# Tuning a nanobody against an enamine/imine deaminase

A lone tryptophan sits in a loop at this site on an enamine/imine deaminase, with small nonpolar residues for company and a charged helix at the far side of the patch. Here we rank variants of a nanobody against that surface.

The target: MTVTHHDSNARMSQITVHNGTVYLAGQVPSDPSADMRGQTEQVLARIDDLLARAGTSKAQLIAAQIWVTSMAEFDQMNAAWDSWVVPGRPPVRAAVEAKLAKPEWKVEIMVTAALPEG

The starting binder: QVQLQESGGGLVQPGGSLRLSCAASGFTIEDYVSYWVRQAPEKGLEWVSTIFEGGGRTYYKESVKGRFTVSRDNAKNTLYLQMNSLKPEDAAQYYCATVDTDDKEYRKTYRGQGTQVTVSS

Co-folded model of the target and the binder:
């Protein structure tokens, strides 16, 4: 199957789809003045929106990569994550510390999900 | 000139309702992610709700879900926050804001000056 691209600009796509798998670009908070929990909530809301645009949902998550700028705030990120993830259907996950493209961003999350089988 | 102007704040009793408005000028609000944040005295900014560009899916902080509704009137270029069943912990300065999502690395954000919500028991 060919790769399809959605919500693209000249540099990147927000969504690509190949062989029934949806890939999202890494998502960052809309308002970086929030604390880690609030930034994570915003990122997860954006992920929900993009998955819905792609015809799937967080119930179909395969994998998540999480970057945080400080491990001291890791529990705040997990508080948002644990409230959001579908019980019994968590993706594989890695969460690590890294500098992000803007110093005010505390978190970035990149996910993959499966399209529902028709 | 890009501007956001909030209005509709005021004093209400617990259990009461307010509708906040956020008039946008200088840009088309439908093309942007729009959201409400709030700040109580001596506290940091707390995200409240988001309405996404285009199709307008809405998302809410858990503590306000079911009580608050964010909406957008594209013809009036205005964002709204309907707040019902207000509690003392909802008292804060409320700001509307927008962000351009076309380029993650070079995005710009705009925020209004805020409107005060006071809930007295």
């Amino acid at each position: 199957m060919t790769v399809t691209h959605h919500d693209s600009n000249a540099r990147m796509s927000q969504i690509t789809v190949h062989n029934g798998t949806v890939y999202l670009a890494g998502q960052v908070p809309s308002d970086p003045s929030a604390d880690m929990r609030g930034q994570t909530e915003q990122v997860l809301a954006r992920i929900d929106d993009l998955l819905a645009r792609a015809g799937t949902s967080k119930a179909q998550l395969i994998a998540a990569q999480i970057w945080v700028t400080s491990m001291a705030e890791f529990d705040q990120m997990n508080a948002a994550w644990d409230s959001w993830v579908v019980p019994g259907r968590p993706p594989v996950r890695a969460a690590v510390e890294a500098k992000l493209a803007k110093p005010e961003w505390k978190v970035e999350i990149m996910v993959t999900a499966a399209l529902p089988e028709g | 000139q890009v501007q956001l102007q909030e209005s509709g704040g005021g004093l209400v009793q617990p259990g009461g309702s307010l509708r906040l408005s956020c008039a946008a000028s200088g840009f088309t609000i439908e093309d942007y992610v729009s959201y409400w944040v709030r700040q109580a005295p001596e506290k940091g900014l707390e995200w409240v709700s988001t309405i996404f560009e285009g199709g307008g899916r809405t998302y809410y902080k858990e503590s306000v879900k079911g009580r608050f509704t964010v909406s957008r009137d594209n013809a009036k270029n205005t964002l709204y926050l309907q707040m019902n069943s207000l509690k003392p912990e909802d008292a804060a300065q409320y700001y509307c804001a927008t962000v351009d999502t076309d380029d993650k690395e070079y995005r710009k954000t705009y925020r209004g000056q805020g409107t005060q919500v006071t809930v007295s028991s």

Every structure and every shift in binding is computed, not measured. Each step makes substitutions in the template, meaning the best design so far. Residues are numbered sequentially along each chain, not by an antibody scheme.

In the starting model, the binder's CDR2 loop lies along the target helix spanning E41 to R53, CDR1 meets target S30 and D31, and CDR3 reaches toward the tryptophan, target W105.

Step 1. F52H/R57N/E105Y is predicted to hurt binding badly. In the template, binder F52 rests on target A45, R46 and D49, binder R57 forms a salt bridge with D49, and binder E105 makes a backbone hydrogen bond to target K102. The variant cannot be placed reliably, so its contacts are unknown, though a weaker hold on the helix is a plausible cause.

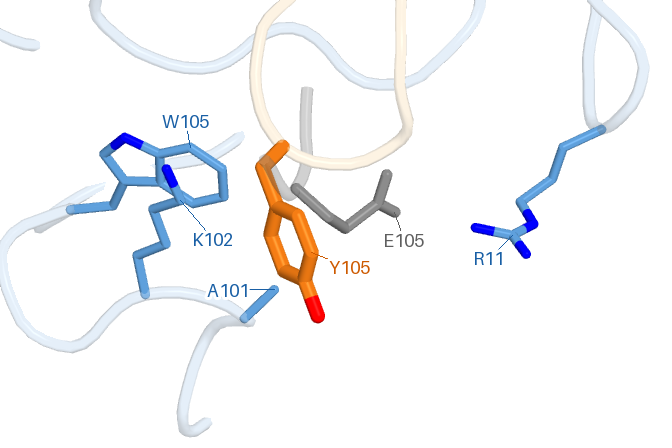
E105Y near target R11, K102 and W105, with the old side chain gray, the new one orange and target residues blue. Only one of the repeated predictions is pictured each time, with dashes for its possible hydrogen bonds; the text counts only contacts that most of the models share.

Step 2. With T101D/D102N, the modelled association improves. Binder T101 only grazes target R46, whereas D101 lies against it and forms a salt bridge. Binder N102 keeps the backbone hydrogen bond to target N9, while binder D103 loses its pairing with target R11. Shifting the negative charge toward R46 may explain the gain. Both substitutions enter the template.

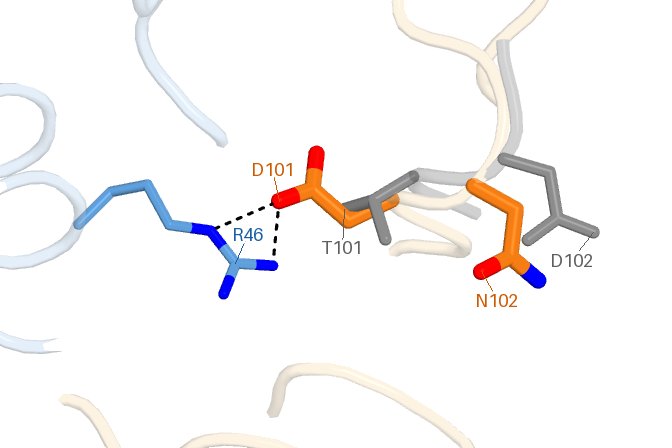
T101D/D102N beside target R46.

Step 3. The binder carrying Y59H/K104L/R107Y falls far short of the template in predicted binding. Binder Y59 normally covers target A45, D48 and D49, while binder K104 and R107 hydrogen-bond to target Q14 and the P29 backbone, respectively. No trustworthy structure emerges to show which change matters, and the template stays.

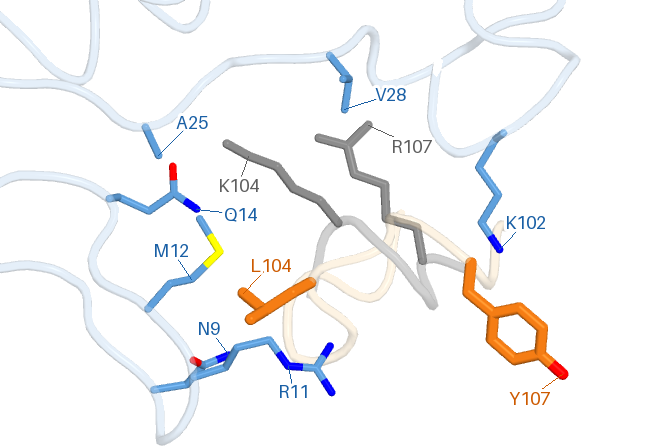
K104L/R107Y among target M12, Q14, V28 and K102.

Step 4. V33A/Y35D/R57N strongly disfavors binding in the prediction. Binder V33 has little contact to lose, but binder Y35 hydrogen-bonds to target D31 and binder R57 pairs with target D49. The new arrangement is uncertain, although an aspartate near D31 could be repelled, and asparagine cannot supply arginine's charge.

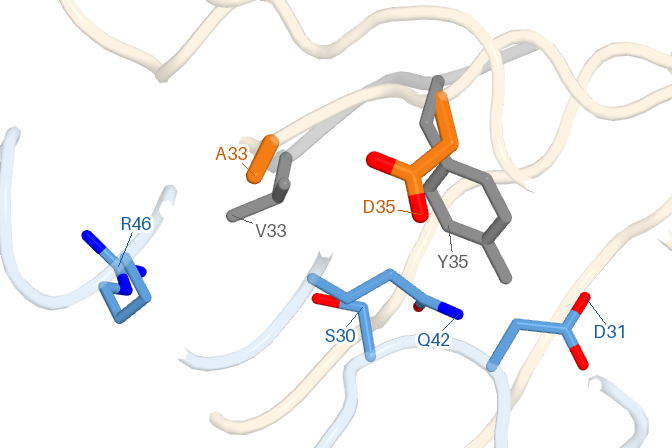
V33A/Y35D overlaid on the template's pose, with target S30, D31, Q42 and R46.

Step 5. Y35K/Y59R/E105Y is expected to do serious harm to binding. Flexible, positive side chains replace the binder tyrosines that lie against target D31 and the helix, and binder E105 gives up the charge that pairs with target R11. Lost aromatic packing may be responsible, but the model is too uncertain to tell.

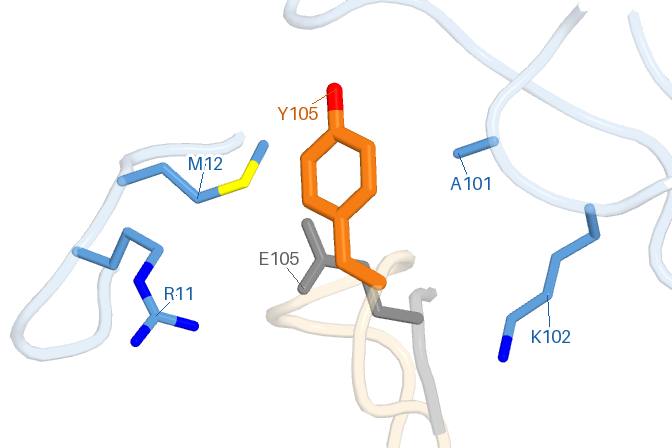
E105Y with target R11, M12, A101 and K102.

Step 6. With F52D/D101S, the computed association deteriorates sharply. Serine cannot keep binder D101's salt bridge to target R46, and an acid replaces the binder ring beside target D49. Repulsion and lost packing are reasonable suspects, though there is no dependable complex to inspect.

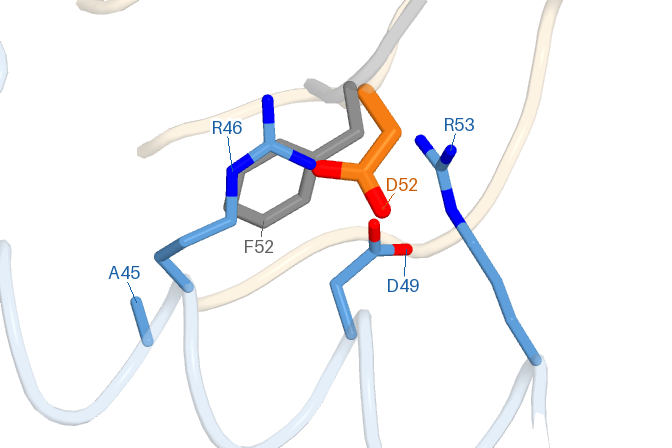
F52D overlaid on the template's pose, with target A45, R46, D49 and R53.

Step 7. The V33T/E105Y variant far outperforms the template in predicted binding. Binder Y105 trades the salt bridge to target R11 for packing against target A101 and W105, keeping the backbone bond to K102. Binder T33, like valine, just brushes target S30 and R46. That arginine gains a hydrogen bond with binder N102 and loses its salt bridge to binder D101. The new ring packing is an attractive explanation, but neither substitution is tested alone. Both carry forward.

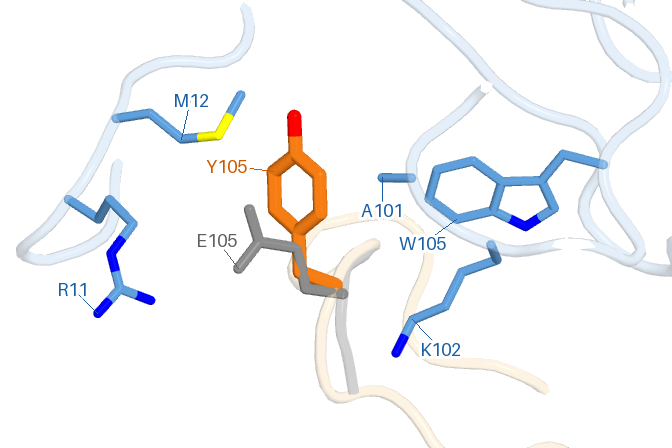
E105Y among target R11, A101, K102 and W105.

Step 8. T33L/R107Y weighs heavily against modelled binding. Binder L33 remains marginal. Binder Y107 meets target P32, K102 and W105 and hydrogen-bonds to target E104, but arginine's bond to the P29 backbone is gone. Binder R57 and D101 also lose packing on the helix, so the new contacts may come at the cost of overall fit.

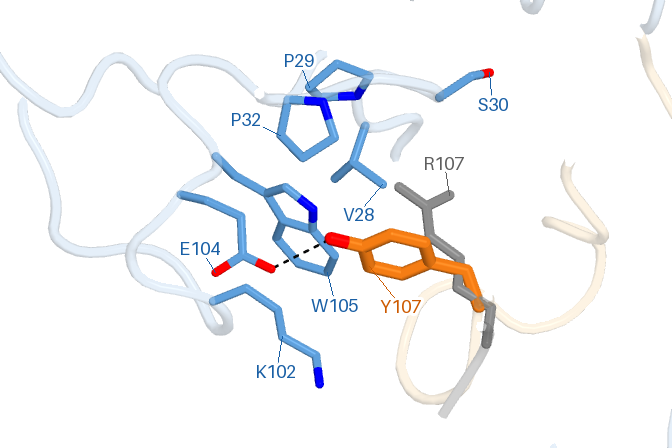
R107Y near target P29, P32, K102, E104 and W105.

Step 9. F52Y/N102L is predicted to weaken binding greatly. Binder Y52 keeps the helix packing and adds a hydrogen bond to the backbone of target R46. Binder L102 leaves target N9 and R46 for D7 and Q14, and binder Y35 loses its bond to target D31. Removing a polar partner for R46 may be the larger cost.

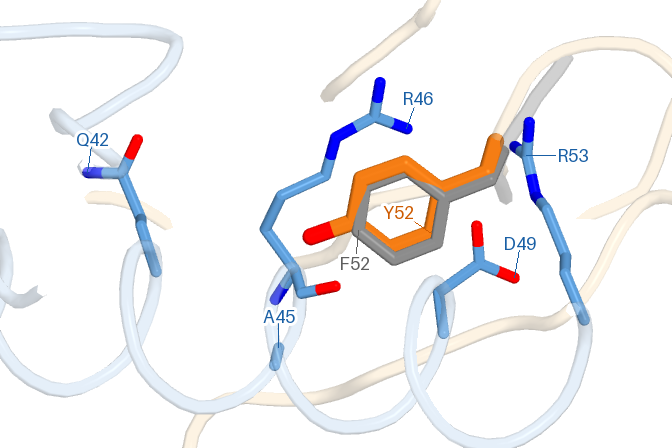
F52Y beside target A45, R46 and D49.

Step 10. With Y35K/V99T/Y105E, the predicted association drops steeply. Binder K35 still lies against target S30 and D31 but lacks tyrosine's hydrogen bond. Binder T99 swaps packing on S30 for a bond to its backbone, and binder E105 leaves target A101 and W105 for R11. The new polar contacts apparently do not make up for the lost rings.

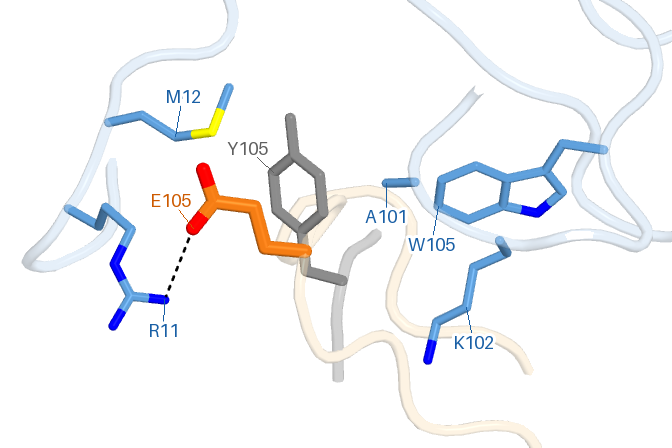
Y105E with target R11, A101, K102 and W105.

Step 11. The binder with T33L/R57Y trails far behind the template in computed binding. Binder L33 now presses on target S30, while binder Y35 loses its hold on S30 and its bond to D31, which suggests crowding. Binder Y57 touches target D48 and D49 but cannot form arginine's salt bridge, another likely cost.

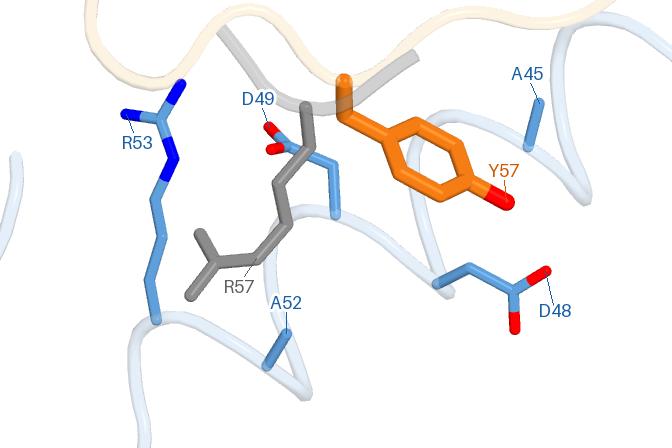
R57Y near target D48, D49, A52 and R53.

Step 12. E53Y/D101N is highly unfavorable for predicted binding. Binder Y53 contacts target D7 and R53 but forfeits glutamate's salt bridges to R46 and R53. Binder N101 loses the hydrogen bond to target S30 and scarcely reaches R46. These target arginines seem to prefer acidic partners.

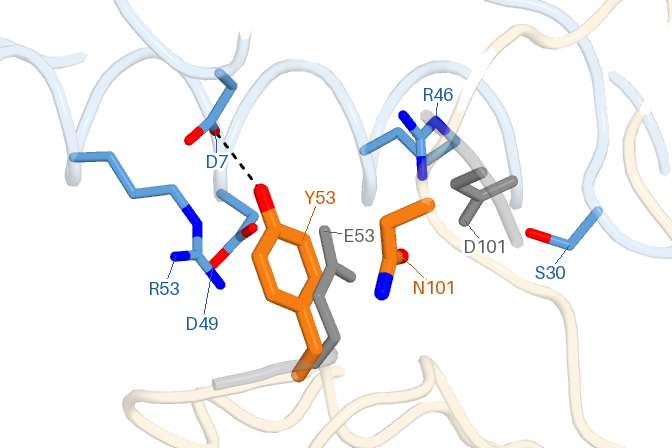
E53Y/D101N among target D7, S30, R46 and R53.

Step 13. I29L/K104Y/Y105E is expected to help binding. Binder K104 had a salt bridge to target E108 and contacts with G26, V28 and W105. Its replacement, Y104, hydrogen-bonds to E108 and nestles against target M12, A101 and W105. Binder E105 regains target R11, and binder R107 adds packing on target V28 and W105. Binder position 29 has no lasting contact either way. Moving the tyrosine along by one seems to allow ring packing and the R11 salt bridge together. This variant becomes the template.

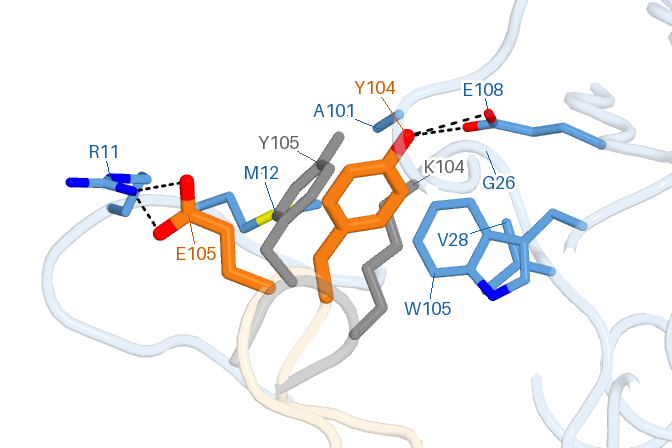
K104Y/Y105E with target R11, M12, A101, W105 and E108.

Step 14. With R57Y/D101W, the modelled association becomes much weaker. Binder Y57 again lacks the salt bridge to target D49, and binder Y59 loses its contacts with D49 too. Binder W101 spreads over target V28, S30 and R46 but drops the hydrogen bond to S30. Bulk seems a poor substitute for these polar interactions.

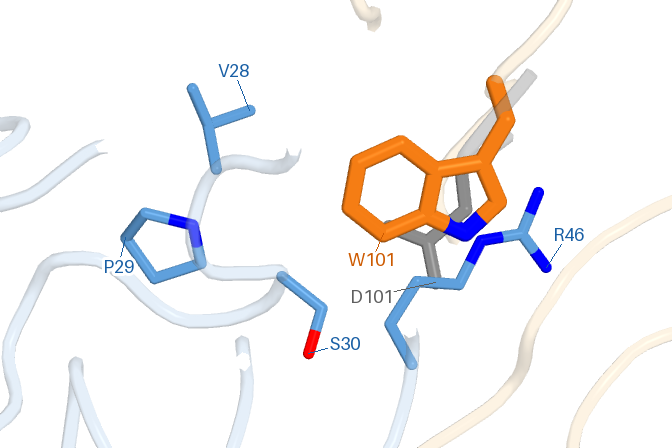
D101W near target V28, P29, S30 and R46.

Step 15. The T33S/T109I variant roughly matches the template in predicted binding. Binder S33 stays peripheral, and binder I109 reaches target D31 where threonine had no stable contact. Binder R107 loses its bond to the target P29 backbone, perhaps offsetting that addition. The template is unchanged.

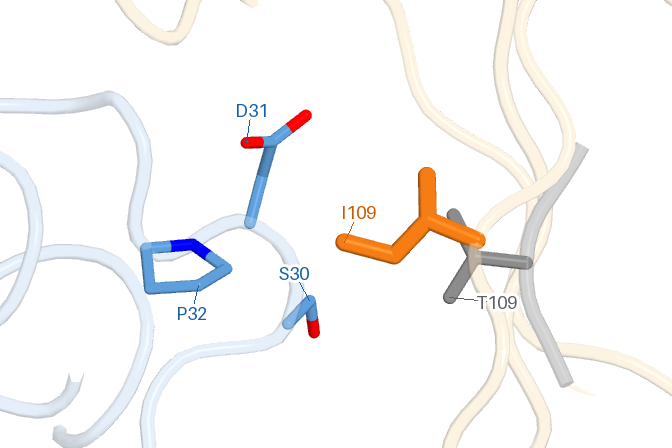
T109I beside target S30, D31 and P32.

Step 16. Y35N/F52I/E53Q strongly disfavors computed binding. Binder N35 retains only packing on target D31, binder I52 holds target D49 but loses A45 and R46, and binder Q53 lets go of the target arginines. Binder R111 also loses its salt bridge to D31. Smaller side chains and lost charge probably share the blame.

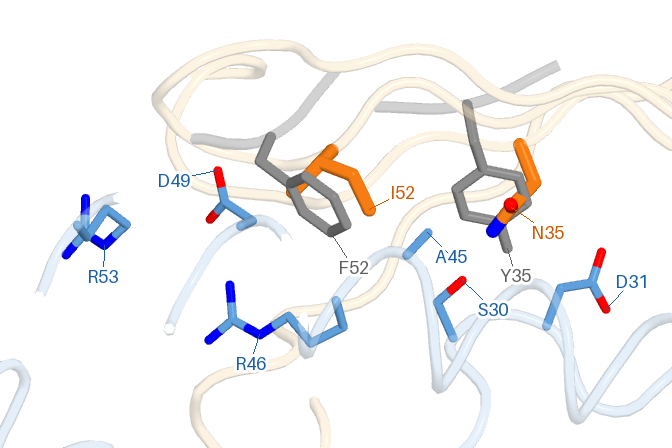
Y35N/F52I with target S30, D31, A45, R46 and D49.

The best design overall comes from step 13. It differs from the start by I29L/V33T/T101D/D102N/K104Y and is predicted to bind far better, with a confidently modelled interface.

Its sequence: QVQLQESGGGLVQPGGSLRLSCAASGFTLEDYTSYWVRQAPEKGLEWVSTIFEGGGRTYYKESVKGRFTVSRDNAKNTLYLQMNSLKPEDAAQYYCATVDDNDYEYRKTYRGQGTQVTVSS

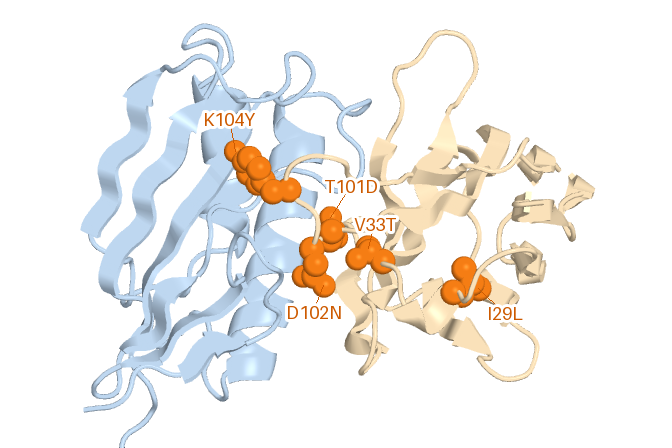
The whole final complex, with the target pale blue, the binder pale orange and side chains that differ from the start as orange spheres.

So what does this target want? Along its helix, the predictions favor rings flanked by complementary charges. Binder F52 and Y59 cover the surface around target A45 and D49, binder R57 pairs with D49, and framework W47 and K61 meet target E41. Target R46 suits acidic or polar partners, supplied by binder E53, D101 and N102.

At the loops, the predictions favor binder Y35 and R111 against target D31, and binder R107 at the target P29 backbone. They also favor a CDR3 tyrosine against target A101 and W105. The best design puts it at binder position 104, leaving binder E105 to pair with target R11.

Because the substitutions come in groups, the cautions are inferences: keep binder position 33 small, preserve the rings at 35, 52 and 59, and avoid trading the charges at 53, 57, 101 and 107 for aromatic bulk.